# Designing a minibinder for the helical face of FliS

The binder covers a helical surface of the flagellar secretion chaperone FliS from Paenibacillaceae, where leucine, methionine and phenylalanine side chains lie among polar and charged ones. It is a minibinder of 94 residues.

Target sequence: MAMPNAYQSYQKNKYETASPHRLTLMLYNGAVQFAERAHKAIQSGSLEDTNKYIQKVQDIIYELMTSLNEPEGGELARNLKNIYVYLIDRLVQANIKKNADYVEEVIRHLKELQSAWEQIGKEVSLG

Starting binder sequence: SNNKPPIEEQVKKAPDKLAEYYIKKYEKKAERIMKKIEKAKSKKERKALKKKLKRVITVLQALLENYPGLPKKVKKEAEKFIKKAEKVANAKDD

Modelled complex:
């Protein structure tokens, strides 16, 4: 397999330049998918899967919080952090009460955040 | 006369390559955390690091599950890595 030359390494640099925005979209997508599994697990009465998938959504939200970074983000970063903390709490309640409505609320907010994040990406790529 | 594809088009055509890039990046992040767990001097520090490791493992799992076009070799190696990392994250403290 041939080694890419310096100009072919340009694709790698392109991924690094767009990387934080794309990663955030991938994280929202992963969180939605795990939350949908948690919703199904609650409806089917699977306590083990409910706990498992709720924890996975929380894990992704914590990763989103670390990527806020955050000394630089000001009020927007603080508002996003507050939203993420709220979602984590909703997931705790969903797990304690085995109530899919709490998970549905989390899914709606995650999809709204994902949509807003996609819109920012389109505006940046105006050209 | 330059024909730069839109960013949206590049993302659609190369999502599995982007996922592979992040899998490798998060595996390295997990390795650094596992080394810190080995060197941690207190249970409190190890517990915090294990929580961080679990978050990284969950990101790796999401990438593997949501991008099924990943090369089989990448998938098998990442799955093996995840099992190794899970053992460290779930190990009991003595």
């Amino acid at each position: 397999m041939a080694m890419p030359n310096a100009y072919q390494s340009y694709q790698k640099n392109k991924y690094e330049t767009a990387s934080p925005h794309r990663l955030t979209l991938m994280l929202y997508n992963g969180a939605v998918q795990f939350a949908e599994r948690a919703h199904k697990a609650i409806q089917s009465g699977s306590l083990e899967d409910t706990n498992k998938y709720i924890q996975k959504v929380q894990d992704i939200i914590y990763e989103l919080m670390t990527s806020l970074n955050e000394p630089e983000g000001g009020e927007l970063a603080r508002n996003l952090k507050n939203i993420y903390v709220y979602l984590i709490d909703r997931l705790v309640q969903a797990n304690i009460k085995k109530n899919a409505d709490y998970v549905e609320e989390v899914i709606r907010h995650l999809k709204e955040l994902q949509s807003a994040w996609e819109q920012i990406g389109k505006e940046v790529s105006l050209g | 006369s330059n024909n730069k594809p839109p960013i949206e088009e590049q993302v659609k055509k190369a999502p599995d390559k982007l996922a592979e890039y992040y899998i490798k990046k998060y595996e390295k992040k997990a390795e650094r955390i596992m080394k810190k767990i080995e060197k941690a001097k207190s249970k409190k520090e190890r517990k915090a690091l294990k929580k961080k490791l679990k978050r990284v493992i969950t990101v790796l799992q999401a990438l593997l599950e949501n991008y099924p076009g990943l090369p089989k070799k990448v998938k098998k190696e990442a799955e093996k890595f995840i099992k190794k990392a899970e053992k460290v994250a779930n190990a009991k403290d003595d």

All structures and outcomes here come from computational predictions of the interface, not from measurements. Each trial makes one or more replacements in the incumbent, the best binder so far, and is compared with it.

## Helices 2 and 3 against the target face

Q: What do p.Pro15Tyr and p.Tyr22Arg do together?

A: They give a far poorer predicted binder, and the starting design stays. Binder Pro15 only grazes target Met26, whereas binder Tyr22 hydrogen-bonds to target Ser19 and rests against Ser19, Leu23 and Met26. The variant cannot be placed reliably. Arginine may suit this partly hydrophobic patch badly, but the two replacements cannot be judged separately.

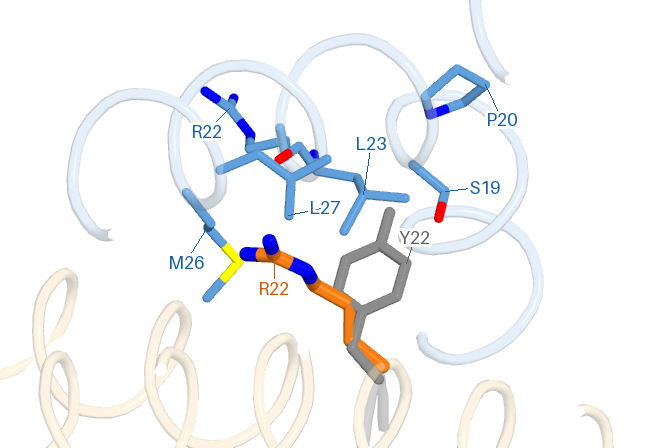
The p.Tyr22Arg site, with the variant laid onto the earlier pose, shows the old side chain in gray, the new in orange, and target residues including Ser19, Leu23 and Met26 in blue. Throughout, dashed lines are the polar contacts of just the one model drawn; only those that persist from model to model count as bonds in the text.

Q: How does p.Tyr22Phe compare?

A: This variant is a poorer predicted binder and is dropped. Phenylalanine keeps the ring but lacks the hydroxyl, and no dependable binding arrangement emerges. The hydrogen bonding to target Ser19 therefore probably matters alongside the packing.

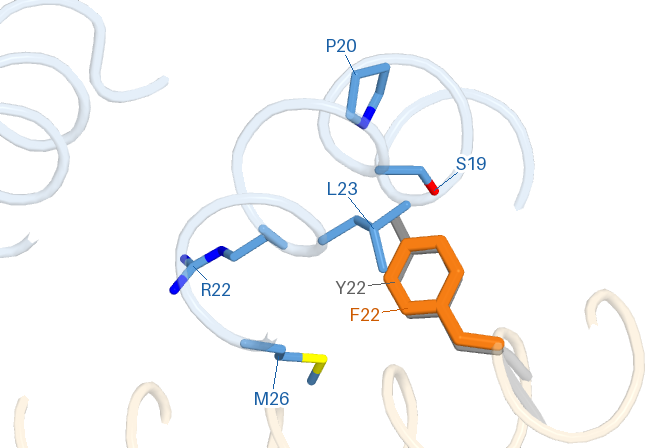
The p.Tyr22Phe replacement is shown with target Ser19, Leu23 and Met26.

Q: What follows from p.Lys29Arg?

A: Predicted binding is about the same, so the incumbent stays. Lysine and arginine each form a salt bridge from helix 2 to target Glu63, which suggests that either positive group serves here.

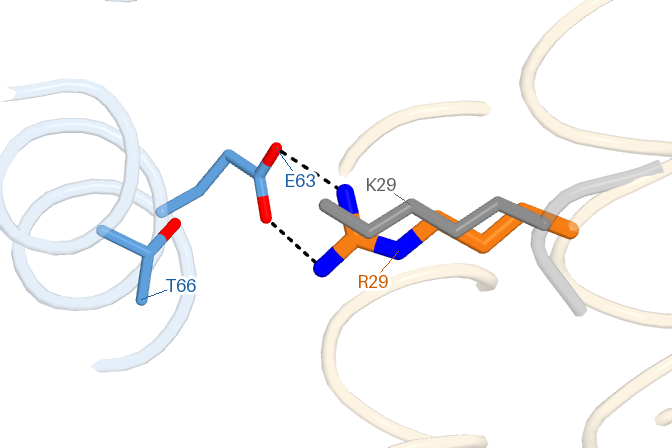
Target Glu63 and Thr66 appear beside p.Lys29Arg.

Q: What happens with p.Arg55Leu and p.Asn66His?

A: The pair makes a poorer predicted binder and is not kept. In helix 3, binder Arg55 lies against target Asp59 and Tyr62, while binder Asn66 skims target Asn29, Gly30 and Gln33. The variant's placement is uncertain. Losing a positive charge near aspartate could contribute, as could the added bulk of histidine.

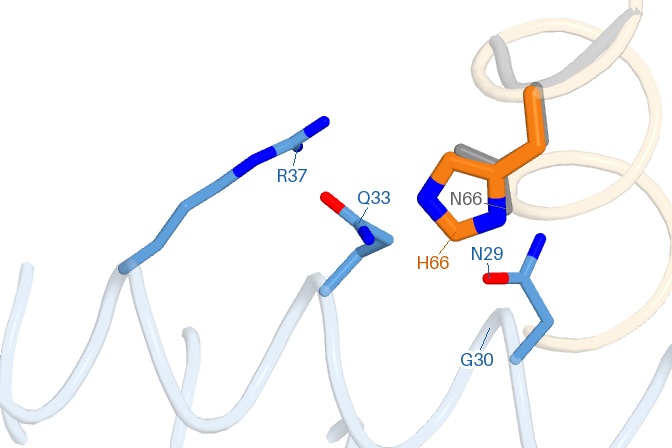
The p.Asn66His replacement is overlaid on the earlier pose near target Asn29, Gly30, Gln33 and Arg37.

Q: How do p.Tyr26His and p.Leu63Ile fare?

A: The result is a much poorer predicted binder, and both are discarded. Binder Tyr26 touches target Leu23 and Glu63 and hydrogen-bonds to the latter, while binder Leu63 meets target Met26. Histidine has a shorter reach than tyrosine, and isoleucine branches closer to the backbone than leucine. Either might disturb the fit, but there is no trustworthy pose to show it.

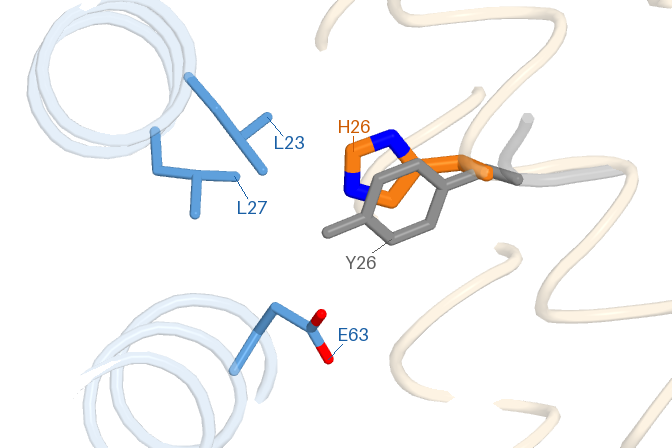
The p.Tyr26His replacement is laid onto the earlier pose with target Leu23, Leu27 and Glu63.

Q: What does p.Val59Ile change?

A: It gives a comparable predicted binder, and valine stays. Binder Val59 in helix 3 sits against target Leu27 and Glu63. Isoleucine keeps these neighbours and also reaches target Ile60, so there seems to be room for another methyl group but little reward for it.

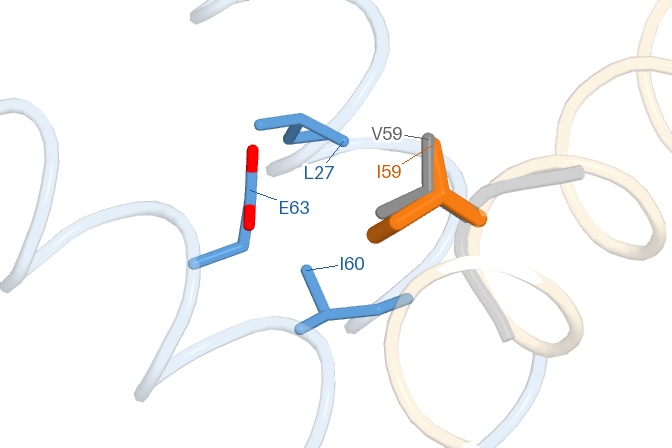
The p.Val59Ile replacement is shown among target Leu27, Ile60 and Glu63.

Q: What is the effect of p.Tyr26Arg?

A: The variant is a far poorer predicted binder and is set aside. Arginine could in principle pair with target Glu63, yet no convincing complex results. Tyrosine's combination of a ring against target Leu23 and a hydroxyl for Glu63 likely fits better than a flexible, charged chain.

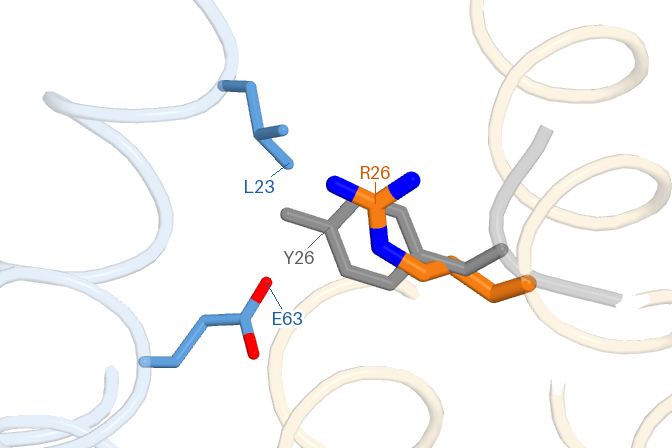
Target Leu23 and Glu63 are drawn with p.Tyr26Arg.

Q: What comes of p.Arg55Asn with p.Asn66Ser?

A: A much poorer predicted binder results, leaving the incumbent in place. Both side chains become shorter, and the variant has no reliable pose. Binder position 55 may no longer reach target Asp59 and Tyr62, and asparagine is a weak helix former, but the serine could share the blame.

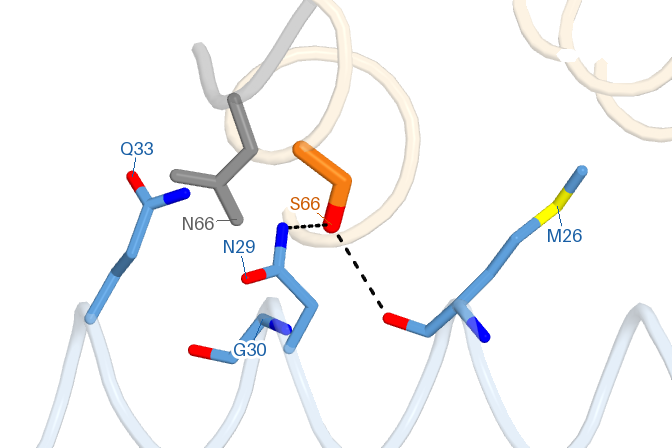
The p.Asn66Ser replacement appears with target Met26, Asn29, Gly30 and Gln33.

## Charged positions in and around the interface

Q: How does the design respond to p.Lys17Ala?

A: It becomes a far poorer predicted binder, so lysine is retained. Binder Lys17 in helix 2 only brushes target Tyr15, and the alanine variant cannot be positioned with confidence. So light a contact does not explain the size of the loss.

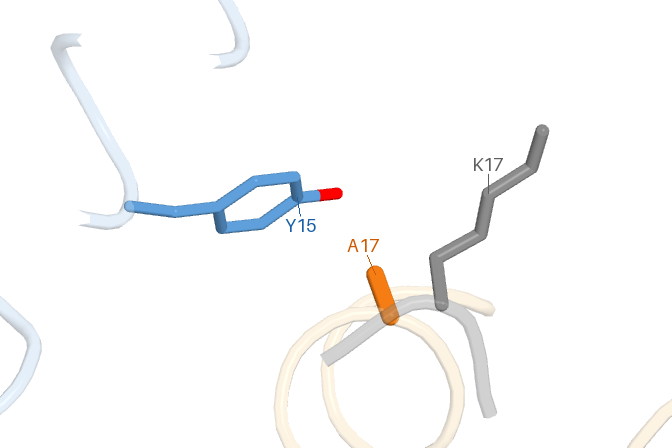
The p.Lys17Ala replacement is overlaid on the earlier pose beside target Tyr15.

Q: What does p.Gln61Glu do?

A: It makes a better predicted binder, which becomes the incumbent. Binder Gln61 in helix 3 hydrogen-bonds to target Lys56, and glutamate turns this into a salt bridge. The two side chains are nearly the same size, so the gain probably comes from the complementary charge.

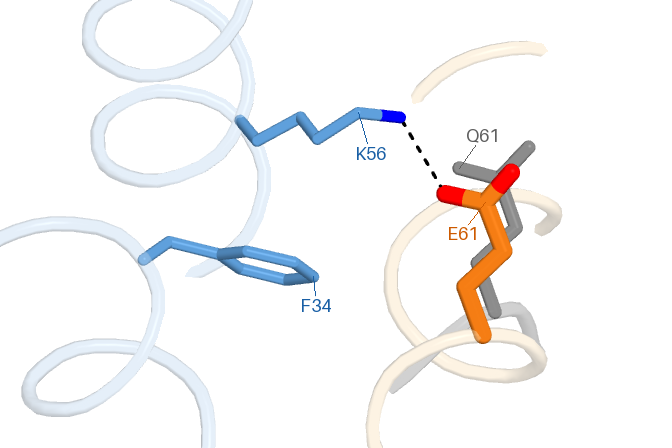
The p.Gln61Glu replacement is shown with target Phe34 and Lys56.

Q: What happens when p.Glu27Met accompanies p.Arg55Trp?

A: This is a far poorer predicted binder than the Glu61 incumbent, and the pair is dropped. Binder Glu27 in helix 2 has no consistent target partner, while binder Arg55 meets target Asp59 and Tyr62. The new contacts cannot be read from the uncertain complex, and this trial alone cannot assign the loss.

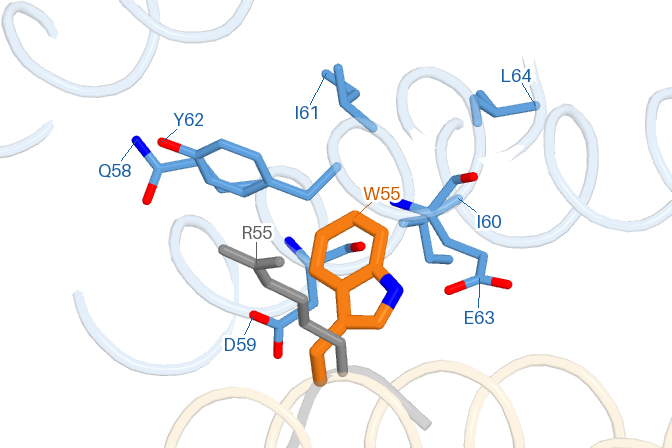
The p.Arg55Trp replacement is laid onto the earlier pose near target Asp59, Tyr62 and Glu63.

Q: What happens when p.Lys12Leu accompanies p.Arg55Trp?

A: This is a better predicted binder, and both replacements join Glu61 in the incumbent. Binder Trp55 keeps the contacts with target Asp59 and Tyr62 and adds Thr66. Binder position 12, in helix 1, makes no steady contact before or after. The pose shifts, and binder Leu18 loses its contact with target Tyr15.

The broad indole ring may cover this patch well, but neither replacement is tested alone. Since Trp55 also appears in the preceding trial, the accompanying replacement evidently matters.

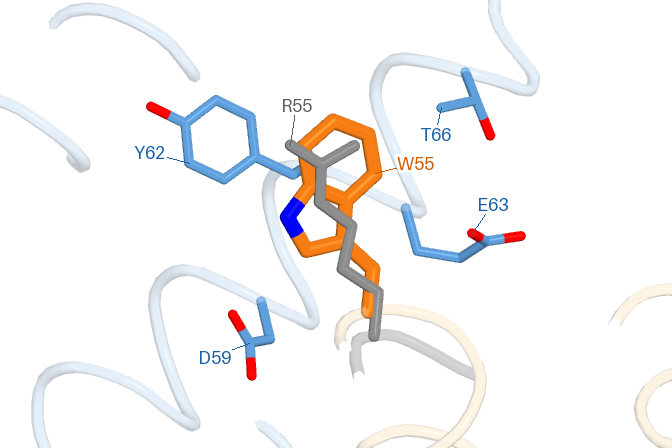
Target Asp59, Tyr62, Glu63 and Thr66 are drawn with p.Arg55Trp.

## Helices 1 and 2 and the binder's tail

Q: How does p.Lys17Leu fare?

A: It yields a much poorer predicted binder, with no dependable pose, and is rejected. Binder Lys17 now has no steady target contact, so contacts offer no explanation. As alanine and leucine both do badly, lysine may support the binder's own structure or surface polarity.

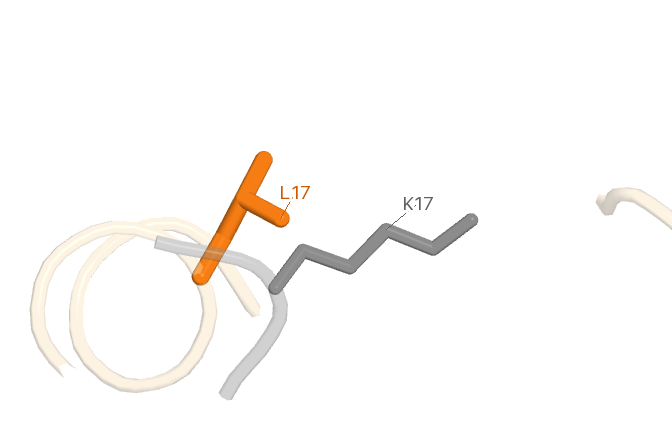
The p.Lys17Leu replacement is overlaid on the earlier pose, with no target residue close enough to draw.

Q: What follows from p.Asp93His?

A: The variant is about as good a predicted binder as the incumbent, which stays. This position lies in a loop at the binder's C-terminal end, where neither side chain steadily engages the target.

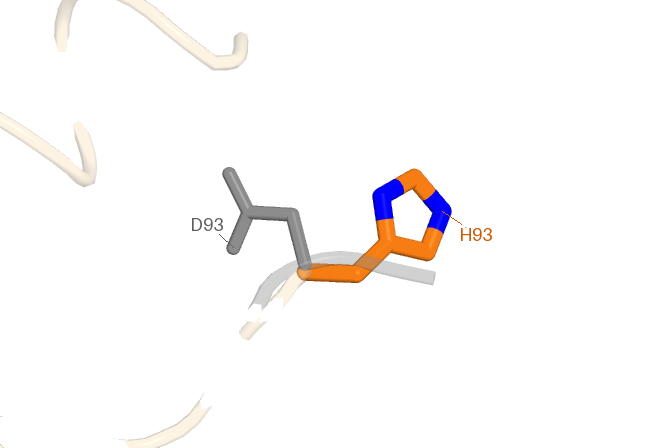
The p.Asp93His replacement is shown with no target residue near enough to include.

Q: What is the effect of p.Val11Met?

A: A better predicted binder results, and Met11 is carried forward. Binder Val11 in helix 1 rests against target Arg22, yet methionine has no persistent target contact, so its own contacts do not explain the gain. The effect may be indirect: in the new incumbent, neighbouring binder Leu12 lies against target Ala18 and Arg22.

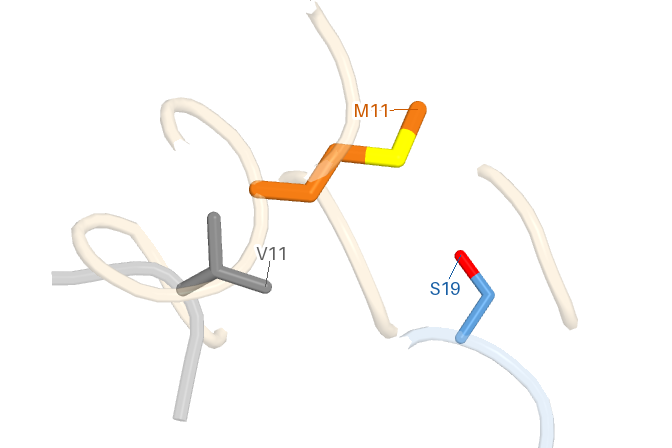
The p.Val11Met replacement appears near target Ser19, with the old binder laid onto the new pose.

Q: What does p.Tyr21His change?

A: Predicted binding hardly moves, and tyrosine stays. Binder Tyr21 in helix 2 has no regular target partner. Histidine lightly touches target Tyr15, while binder Leu12 loses its contact with target Arg22. These differences may be minor or may cancel out.

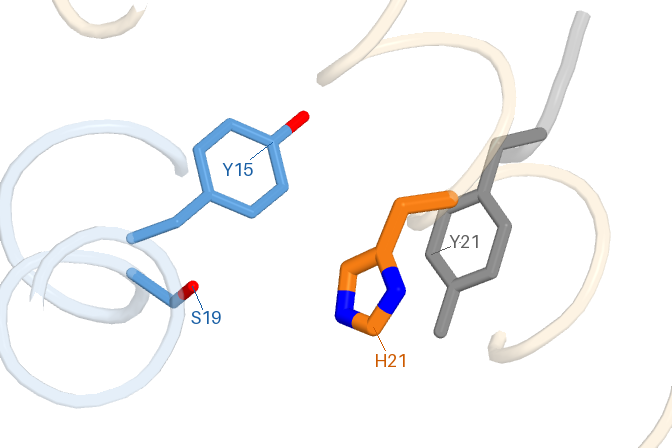
Target Tyr15 and Ser19 appear with p.Tyr21His.

Q: How does p.Tyr22Met compare?

A: It is a far poorer predicted binder and is not adopted. In the incumbent, binder Tyr22 hydrogen-bonds to the backbone of target Ser19 and sits against Ser19 and Leu23. Methionine offers neither ring nor hydroxyl, and the variant finds no reliable placement. Hydrophobicity alone seems insufficient here.

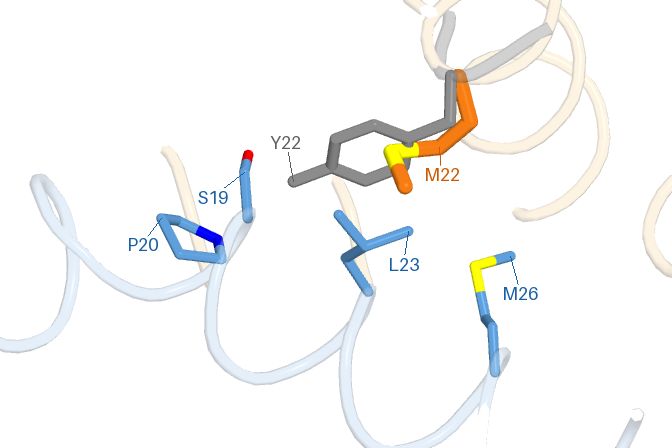
The p.Tyr22Met replacement is laid onto the earlier pose with target Ser19, Pro20, Leu23 and Met26.

## The whole interface

The best design carries p.Val11Met, p.Lys12Leu, p.Arg55Trp and p.Gln61Glu. It is a far better predicted binder than the start, and its interface is modelled with confidence.

Final binder sequence: SNNKPPIEEQMLKAPDKLAEYYIKKYEKKAERIMKKIEKAKSKKERKALKKKLKWVITVLEALLENYPGLPKKVKKEAEKFIKKAEKVANAKDD

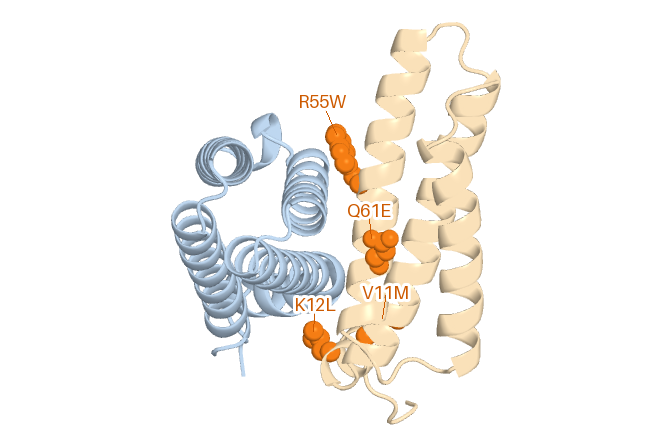
The final complex shows the target in pale blue and the binder in pale orange, with side chains that differ from the start as orange spheres.

On helix 2, the predictions favor tyrosine at binder positions 22 and 26. Both lie against target Leu23, and they hydrogen-bond to target Ser19 and Glu63 respectively. Binder position 29 can pair with target Glu63 through either lysine or arginine.

On helix 3, they favor glutamate at binder position 61, opposite target Lys56, and a large side chain at binder position 55, where tryptophan does best in company with Leu12. Valine or isoleucine suits binder position 59. On helix 1, methionine is preferred to valine at position 11, for unclear reasons.

Other contacts persist without being tested individually. Binder Thr58 hydrogen-bonds to target Asp59, and binder Glu65 pairs with target Arg37. Binder Ala62 meets target Phe34, and binder Leu18, Leu63 and Tyr67 cover target Met26.

The predictions argue against giving up binder Tyr22 or Tyr26, shortening position 55 while altering Asn66, or combining Met27 with Trp55. They also disfavor a nonpolar replacement for binder Lys17, even though it has little direct contact with FliS.